Changing a minibinder against a single-stranded DNA cytosine deaminase

The target is a single-stranded DNA cytosine deaminase from Gnathostomata.

Target sequence: MINKFDSVLLAQKKFIYHYKNMRWAKGRHETYLCFVVKRRVGPNSLSFDFGHLRNRSGCHVELLFLRYLEAGALCPGLWGYGTPDSVGLCYSVTWFCSWSPCSDCSYRLAQFLSQTPNLRLRIYVSRLYFCDLEDSSAREGLRMLQRAGVQITVMNYEDYFYCWQTFVACRQRVFKAWDGLHQNSVQLARKLKDILQPGEAEDWRDAFELLGL

Starting binder sequence: MKKLELFSKKEQEAAIELKRYMEENADKSPEEAIKEYFHKITPPSKKSALRTVIRFLFGRKADFLNQ

A model of the two together, with the target as the first chain:
């Protein structure tokens, strides 16, 4: 049980403010990332680590998470993350982000995952970052992550409720949803589906343009 | 060029050579061309670099390389 009044848990008002999926999320420049890391530590034993991160000066939260993974800071004392383990150990990481990754973070995540086949990543998002622009780079970033095997989902009520119970320091365990949560979730989920299922005319040459080739 | 620089030099070389091979064998399906090229590469370090590049470029469609 990690649900204690310590630095691992988010204040209730910070969670609500940053994770609201309102269309007018103007002024919410920080990204919060709540995470769960699951790994097998025995034949029928799993280890769970969880917490949250936010942007730091000069570092997006997605890249900060990768730095902590590589340093072993997120899973202290059990197994060295990144240490080869041929006995079939697999790391399952779930993110609950207030914004979807930007194009640069998507690229670096995909590159990291290409080098780390024993890690599975699922990303839940409250809002879609810059996906309405004429510049398609953010949308292409999400497609790159999907191609890398990342499951990307817009958070629904059950996901918010899970986050509330798991990551939020609150006296009452009752989650009171904000107005429009469901409607906005549905609209964002439809938008994400449209982004992730582009036309079928993808050419293998387009993949090399990701490398500048 | 900038994005390619995030990869090792062996991975950069593998990406360039793979693209060339696929262009020269454009009459084959991309999967067939990738498989053929992957089997031609024998040094383990080059093969590891190539696998990383293929996985990055084509994602789960390249799972046939794990068989």
């Amino acid at each position: 049980m990690i649900n204690k009044f310590d630095s691992v848990l988010l204040a209730q008002k910070k969670f609500i403010y940053h994770y609201k999926n309102m269309r007018w999320a103007k002024g919410r420049h920080e990204t919060y990332l709540c995470f769960v890391v699951k790994r097998r530590v025995g034949p029928n034993s799993l280890s769970f680590d969880f917490g949250h991160l936010r942007n730091r000066s000069g570092c997006h939260v997605e890249l900060l998470f990768l730095r902590y993974l590589e340093a072993g800071a997120l899973c202290p004392g059990l197994w060295g993350y990144g240490t080869p383990d041929s006995v079939g150990l697999c790391y399952s990481v779930t993110w609950f982000c207030s914004w979807s990754p930007c194009s640069d973070c998507s690229y670096r995540l995909a590159q990291f995952l290409s080098q780390t086949p024993n890690l599975r990543l699922r990303i839940y998002v409250s809002r879609l970052y810059f996906c309405d622009l004429e510049d398609s780079s953010a949308r292409e970033g999400l497609r790159m992550l999907q191609r890398a095997g990342v499951q990307i989902t817009v958070m629904n009520y059950e996901d918010y409720f899970y986050c509330w119970q798991t990551f939020v320091a609150c006296r009452q365990r009752v989650f009171k949803a904000w107005d429009g949560l469901h409607q906005n979730s549905v609209q964002l989920a439809r938008k994400l589906k449209d982004i992730l299922q582009p036309g079928e005319a993808e050419d293998w040459r387009d993949a090399f343009e990701l490398l500048g080739l | 060029m900038k994005k390619l620089e995030l990869f090792s030099k062996k991975e950069q070389e593998a990406a360039i050579e793979l693209k060339r091979y696929m262009e020269e064998n454009a009459d084959k399906s991309p999967e067939e061309a990738i498989k053929e090229y992957f089997h031609k590469i024998t040094p383990p370090s080059k093969k590891s670099a190539l696998r990383t590049v293929i996985r990055f470029l084509f994602g789960r469609k390249a799972d046939f390389l794990n068989q």

Every structure and every effect on binding described here is inferred by computation, and none is observed in an experiment.

We begin with the binder mutant L4→Q/E11→R, which ranks worse than the parent sequence, for now the starting design. L4, in the binder's N-terminal loop, rests on target L211 and L213, while E11 in the first helix only grazes target Q115. The mutant has no dependable predicted pose. A polar glutamine seems a poor partner for leucines, but the charge reversal at position 11 could also be responsible.

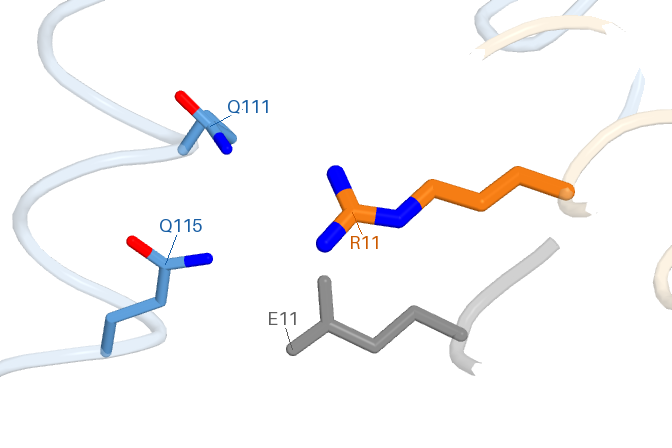
E11→R laid onto the earlier pose beside target Q111 and Q115, with the old side chain gray, the new one orange and target residues blue. Dashes in these pictures mark polar contacts in a single prediction; the text goes by what most predictions agree on, which may be fewer bonds.

L4→F/L6→I is expected to hurt binding. In the parent sequence, L6 lies against target Y107, and its backbone hydrogen-bonds to target Q111. Both replacements are hydrophobic, yet the model cannot place this binder reliably. The loop may be sensitive to shape, whether the bulky ring at position 4 or the branch beside the backbone at position 6.

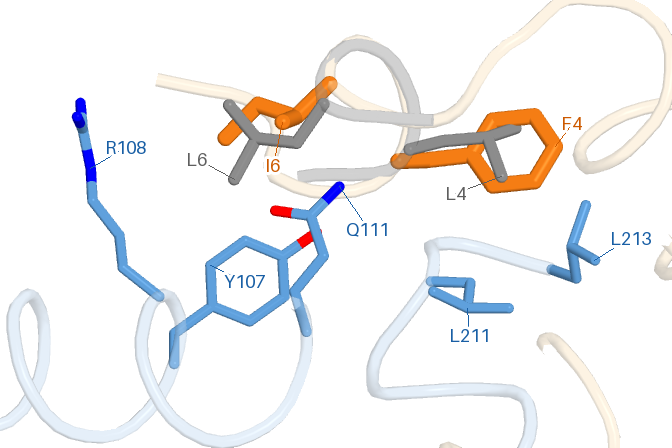
L4→F and L6→I, with target Y107, R108, Q111, L211 and L213.

With K19→I/L57→K, the design ranks worse. K19, in the binder's first helix, lies across target F208 and L213. L57, in the third, nestles against target A207, F208 and L211 and makes a backbone hydrogen bond to target R147. No convincing complex emerges. Putting a charge into that nonpolar patch is a plausible cause, though the two changes are not separated.

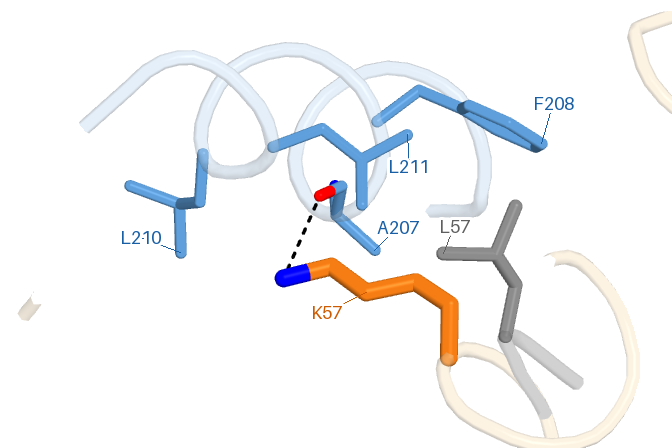
L57→K, with target A207, F208, L210 and L211.

The mutant R55→M/R60→D ranks worse and leaves the binder's placement uncertain. R55, in the third helix, leans on target S114 and P117. R60, in the fourth, touches target G149, shares a backbone hydrogen bond with target R147 and sits near the like charge of target R120. Aspartate might seem to relieve that repulsion, but any benefit fails to show in this pair.

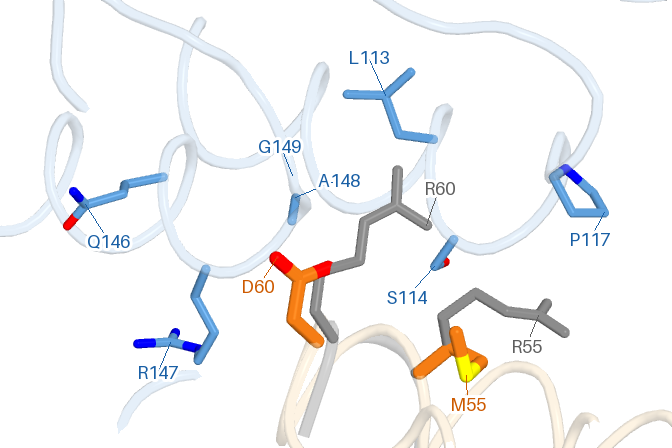
R55→M and R60→D laid onto the earlier pose, with target residues including S114, P117, R147 and G149.

Now take T52→V/N66→D, which ranks far better. In the binder's third helix, valine sits against target S114 and Q115 just as threonine does, while position 66 in the fourth helix has no lasting target contact either way. The contacts therefore do not explain the gain. Swapping a hydroxyl for a methyl could make position 52 easier to bury, and aspartate could temper the binder's positive charge, but neither is tested alone. Both changes enter the parent sequence.

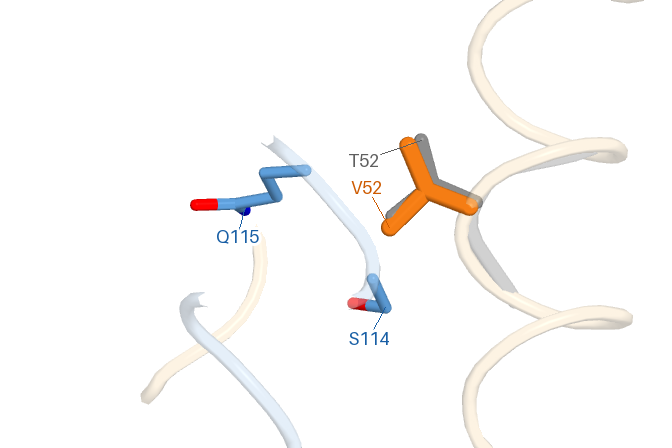
T52→V, with target S114 and Q115.

R55→Y is expected to hurt binding substantially. Where the binder's arginine lies along target S114 and P117, tyrosine gives no trustworthy pose. This single change shows that the position matters. A long, flexible, charged side chain may suit this spot better than a rigid ring, which would also fit the earlier result with uncharged methionine.

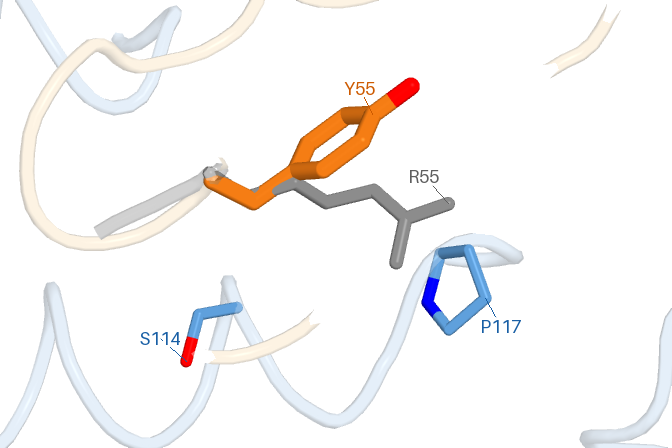
R55→Y, with target S114 and P117.

L4→I ranks better than the parent sequence. Isoleucine keeps the contacts with target L211 and L213, and elsewhere binder L6 now settles against target Q111 and binder F56 reaches target L210. Set beside the glutamine and phenylalanine mutants, this suggests that position 4 suits a medium-sized aliphatic group, with isoleucine's branching perhaps seating the loop more snugly. We carry I4 forward.

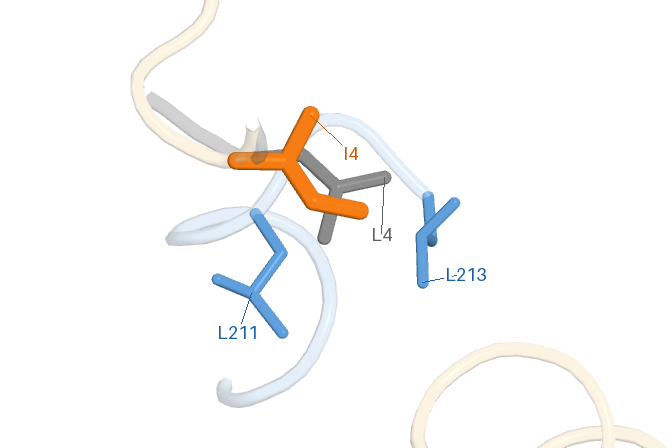
L4→I, with target L211 and L213.

Next comes K3→I/A26→E, and it ranks worse. In the current parent sequence, binder K3 forms a salt bridge with target D104 and touches target Y107. Isoleucine gives up the bridge, keeps Y107 and adds target L210 and L211, while binder F56 loses Y107 and L210. In the loop after the first helix, E26 makes a salt bridge with target R205, which alanine hardly reaches. These new contacts apparently do not make up for the losses.

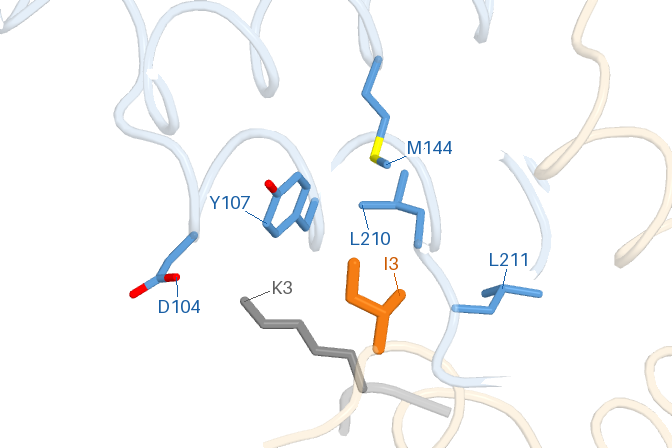
K3→I, with target D104, Y107, M144, L210 and L211.

For L57→Q/F58→L, the ranking is much worse, and no bound arrangement is predicted with confidence. These neighbors in the binder's third helix both cover target A207 and F208, with L57 extending to target L211 and F58 to target W204. One change adds polarity and the other removes an aromatic ring, so either could spoil the fit to this oily surface.

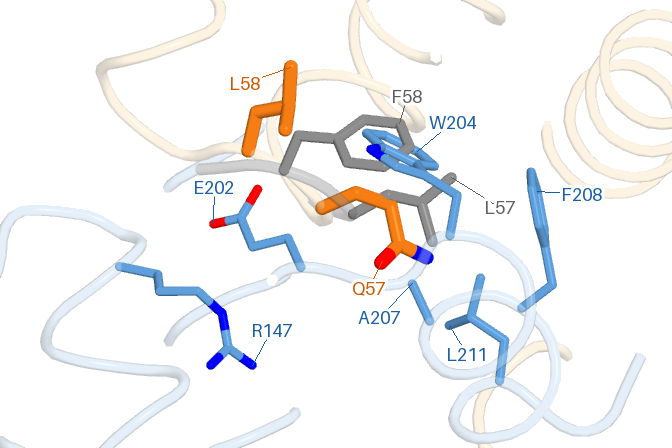
L57→Q and F58→L, with target residues including W204, A207, F208 and L211.

K3→I on its own is expected to hurt. Again the salt bridge to target D104 gives way to contacts with target L210 and L211, and binder I4 gains a backbone hydrogen bond to L211. Meanwhile, binder L6 loses its hydrogen bond to target Q111, and F56 loses target Y107 and L210. So A26→E is not needed for the earlier drop. In this setting, isoleucine seems to rearrange the loop at its neighbors' expense.

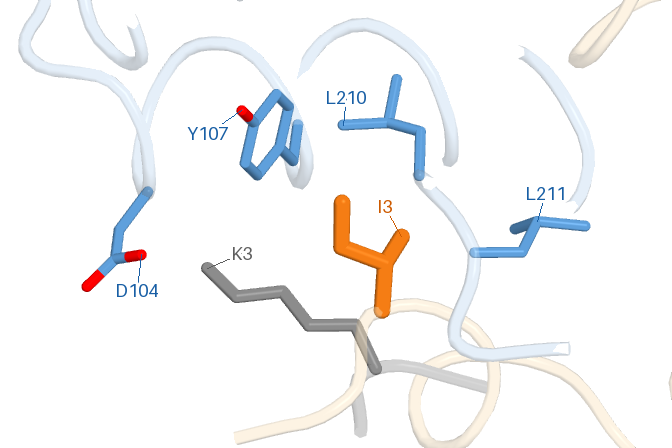
K3→I, with target D104, Y107, L210 and L211.

The change R60→F ranks far worse. The binder's arginine touches target G149 and pairs its backbone with target R147, whereas phenylalanine finds no stable contact, and the backbone bond passes to binder G59. Binder R55 also loses a hydrogen bond to the backbone of target S114, and F56 loses target L210. A side chain can evidently influence a bond made by its backbone, perhaps by shifting the local chain.

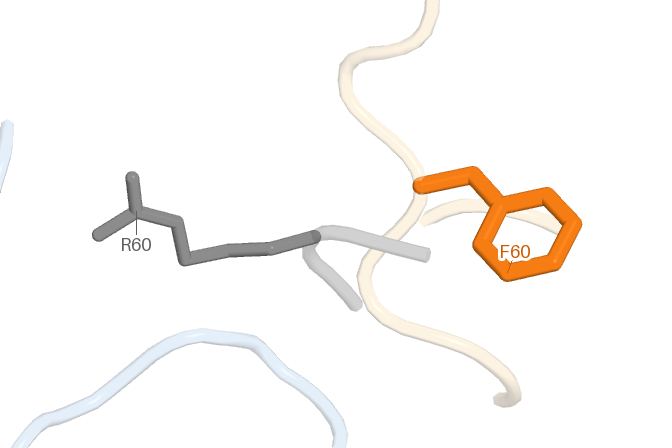
R60→F, with the old binder laid onto the new pose and no target residue near enough to be drawn.

A26→L/F58→L is expected to hurt considerably. Binder A26 only brushes target R205, whereas F58 lies on target W204, A207 and F208, and the mutant's pose is unresolved. F58→L now appears in two unfavorable mutants, which points toward the lost ring, although a leucine at the edge of the interface could carry its own cost.

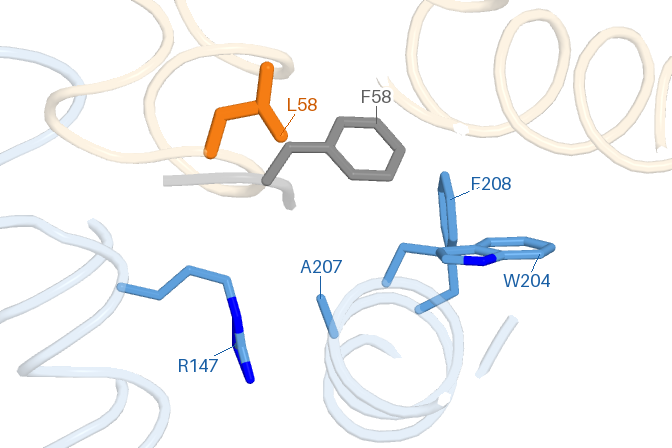
F58→L, with target R147, W204, A207 and F208.

Consider M22→L, which ranks much worse. In the binder's first helix, leucine touches target W204 and F208 just as methionine does. Farther away, binder L6 loses target R108 and F56 loses target L210, while I4 gains a backbone bond to target L211. The local contacts do not account for so large a drop. Possibly the flexible, sulfur-containing methionine molds to the aromatic rings better than a branched leucine can.

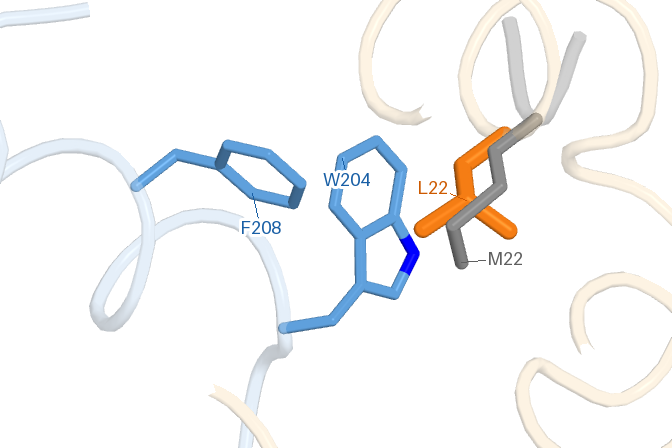
M22→L, with target W204 and F208.

With K19→L/L57→V, we get a far worse ranking and no reliable pose. Binder K19 and L57 both normally touch target F208. Valine is still hydrophobic but may be too short to cover target A207, F208 and L211. However, this mutant, like the one carrying L57→K, also replaces K19, so losing the lysine could contribute to both results.

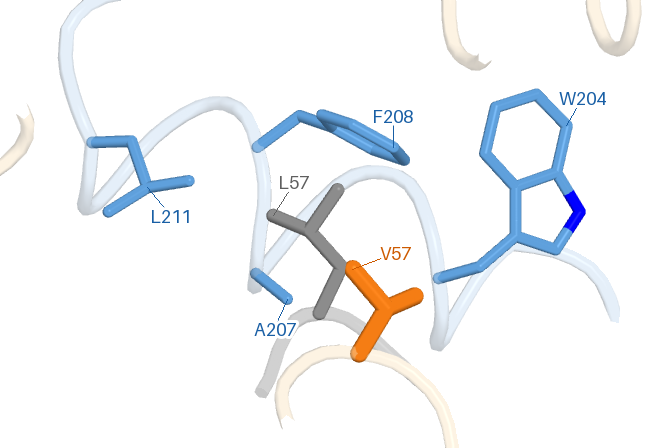
L57→V, with target W204, A207, F208 and L211.

E11→P/F58→H is expected to hurt badly. Binder E11 by now hydrogen-bonds to target Q115, and proline both removes that side chain and tends to disrupt a helix. Histidine keeps a ring at position 58, but offers target W204 and F208 a smaller, more polar one. The modelled complex is uncertain, and either change could be why.

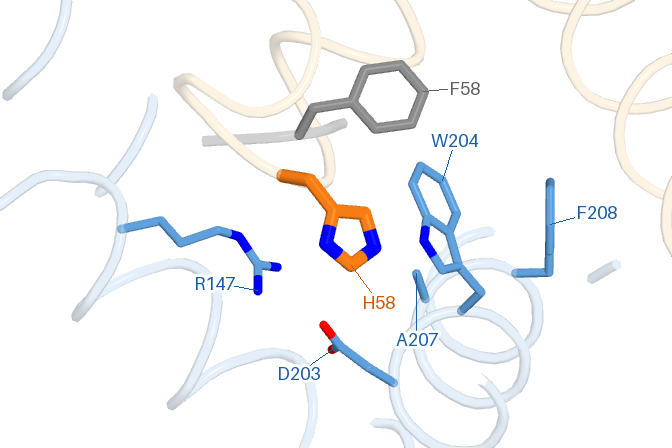
F58→H, with target R147, D203, W204, A207 and F208.

F56→D ranks far worse. From the binder's third helix, F56 reaches target Y107, A110, Q111 and S114 on one helix and target L210 and L211 on another. With aspartate, the model finds no credible docking. A short, charged group would leave much of that space empty and be costly to bury, so the phenylalanine looks like a central anchor.

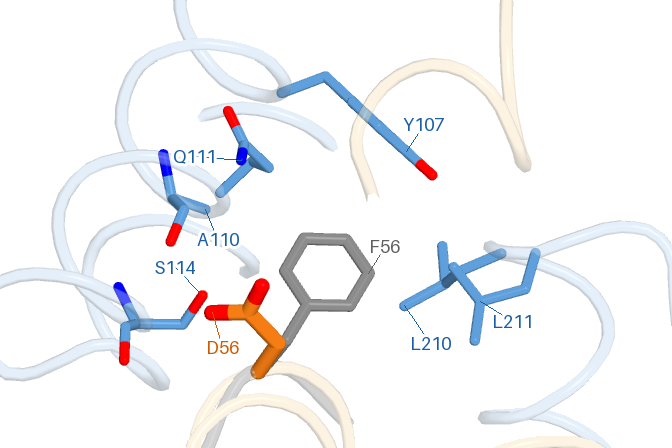
F56→D laid onto the earlier pose, with target Y107, A110, Q111, S114, L210 and L211.

The mutant K2→N/K3→I is expected to help binding. Position 2 has no persistent target contact as lysine or asparagine. Binder I3 again forfeits the salt bridge to target D104 and rests on target Y107 and L211, and F56 again loses Y107 and L210. This time, though, binder M1 lies against target D104 and R108. Since K3→I alone ranks worse on the same parent sequence, K2→N makes the difference here, perhaps by letting the N-terminus settle, but we do not know its effect alone. Both changes are kept.

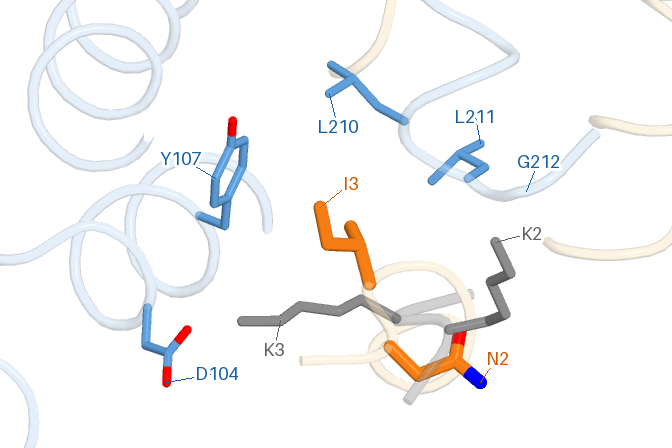
K2→N and K3→I, with target D104, Y107, L210, L211 and G212.

M22→L/R60→F ranks worse than this new parent sequence. Binder L22 still meets target W204 and F208, while F60 only skims target R147, without the backbone hydrogen bond that R60 makes. The direction agrees with each change tested singly, although the penalty on this background is milder, and neither is adopted.

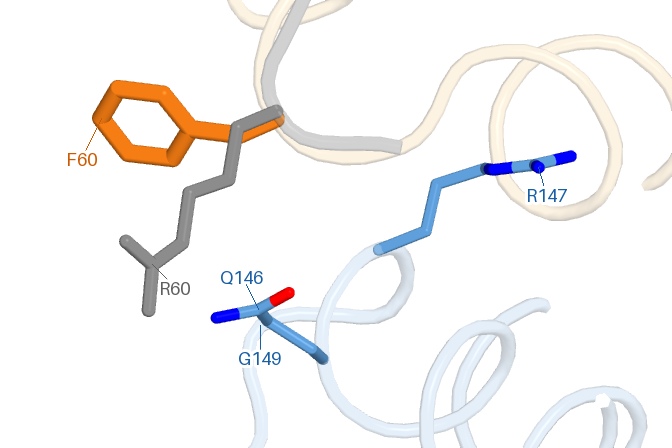
R60→F, with target Q146, R147 and G149.

The best design overall carries K2→N/K3→I/L4→I/T52→V/N66→D. It ranks far better than the starting design, and its interface is predicted with confidence.

Final binder sequence: MNIIELFSKKEQEAAIELKRYMEENADKSPEEAIKEYFHKITPPSKKSALRVVIRFLFGRKADFLDQ

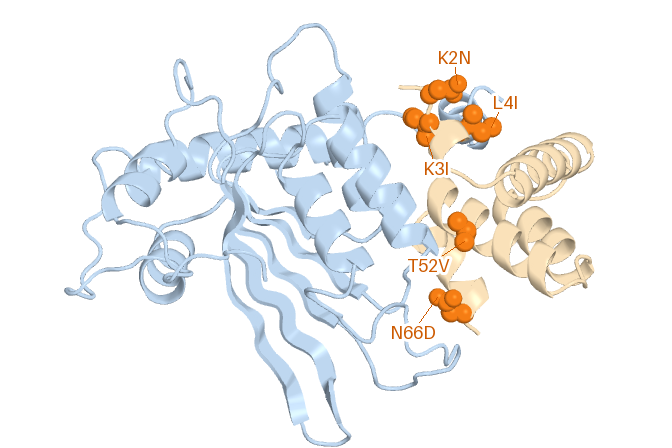
The whole final complex, with the target pale blue, the binder pale orange and the side chains that differ from the start as orange spheres.

So what does this target want from a binder? The predictions favor nonpolar coverage of target W204, A207, F208, L211 and L213, together with the neighboring helix from target Y107 to Q115. They favor a large hydrophobic anchor, phenylalanine, at binder position 56, methionine at 22 against the target's aromatic rings, and isoleucine at 4 against its leucines. Binder L57, F58 and K19 also look worth keeping, though that evidence comes only from paired changes.

Around this core, the predictions favor the binder's arginines at 55 and 60, which accompany hydrogen bonds to the target backbone at S114 and R147. Binder V52 and D66 are favored as a pair, and I3 is favored only in the company of N2. They argue against charged or polar groups in the hydrophobic core, aromatic rings at binder positions 55 and 60, and leucine at 22. They also caution against judging a change by one new contact, since even an added salt bridge can belong to a mutant that ranks worse.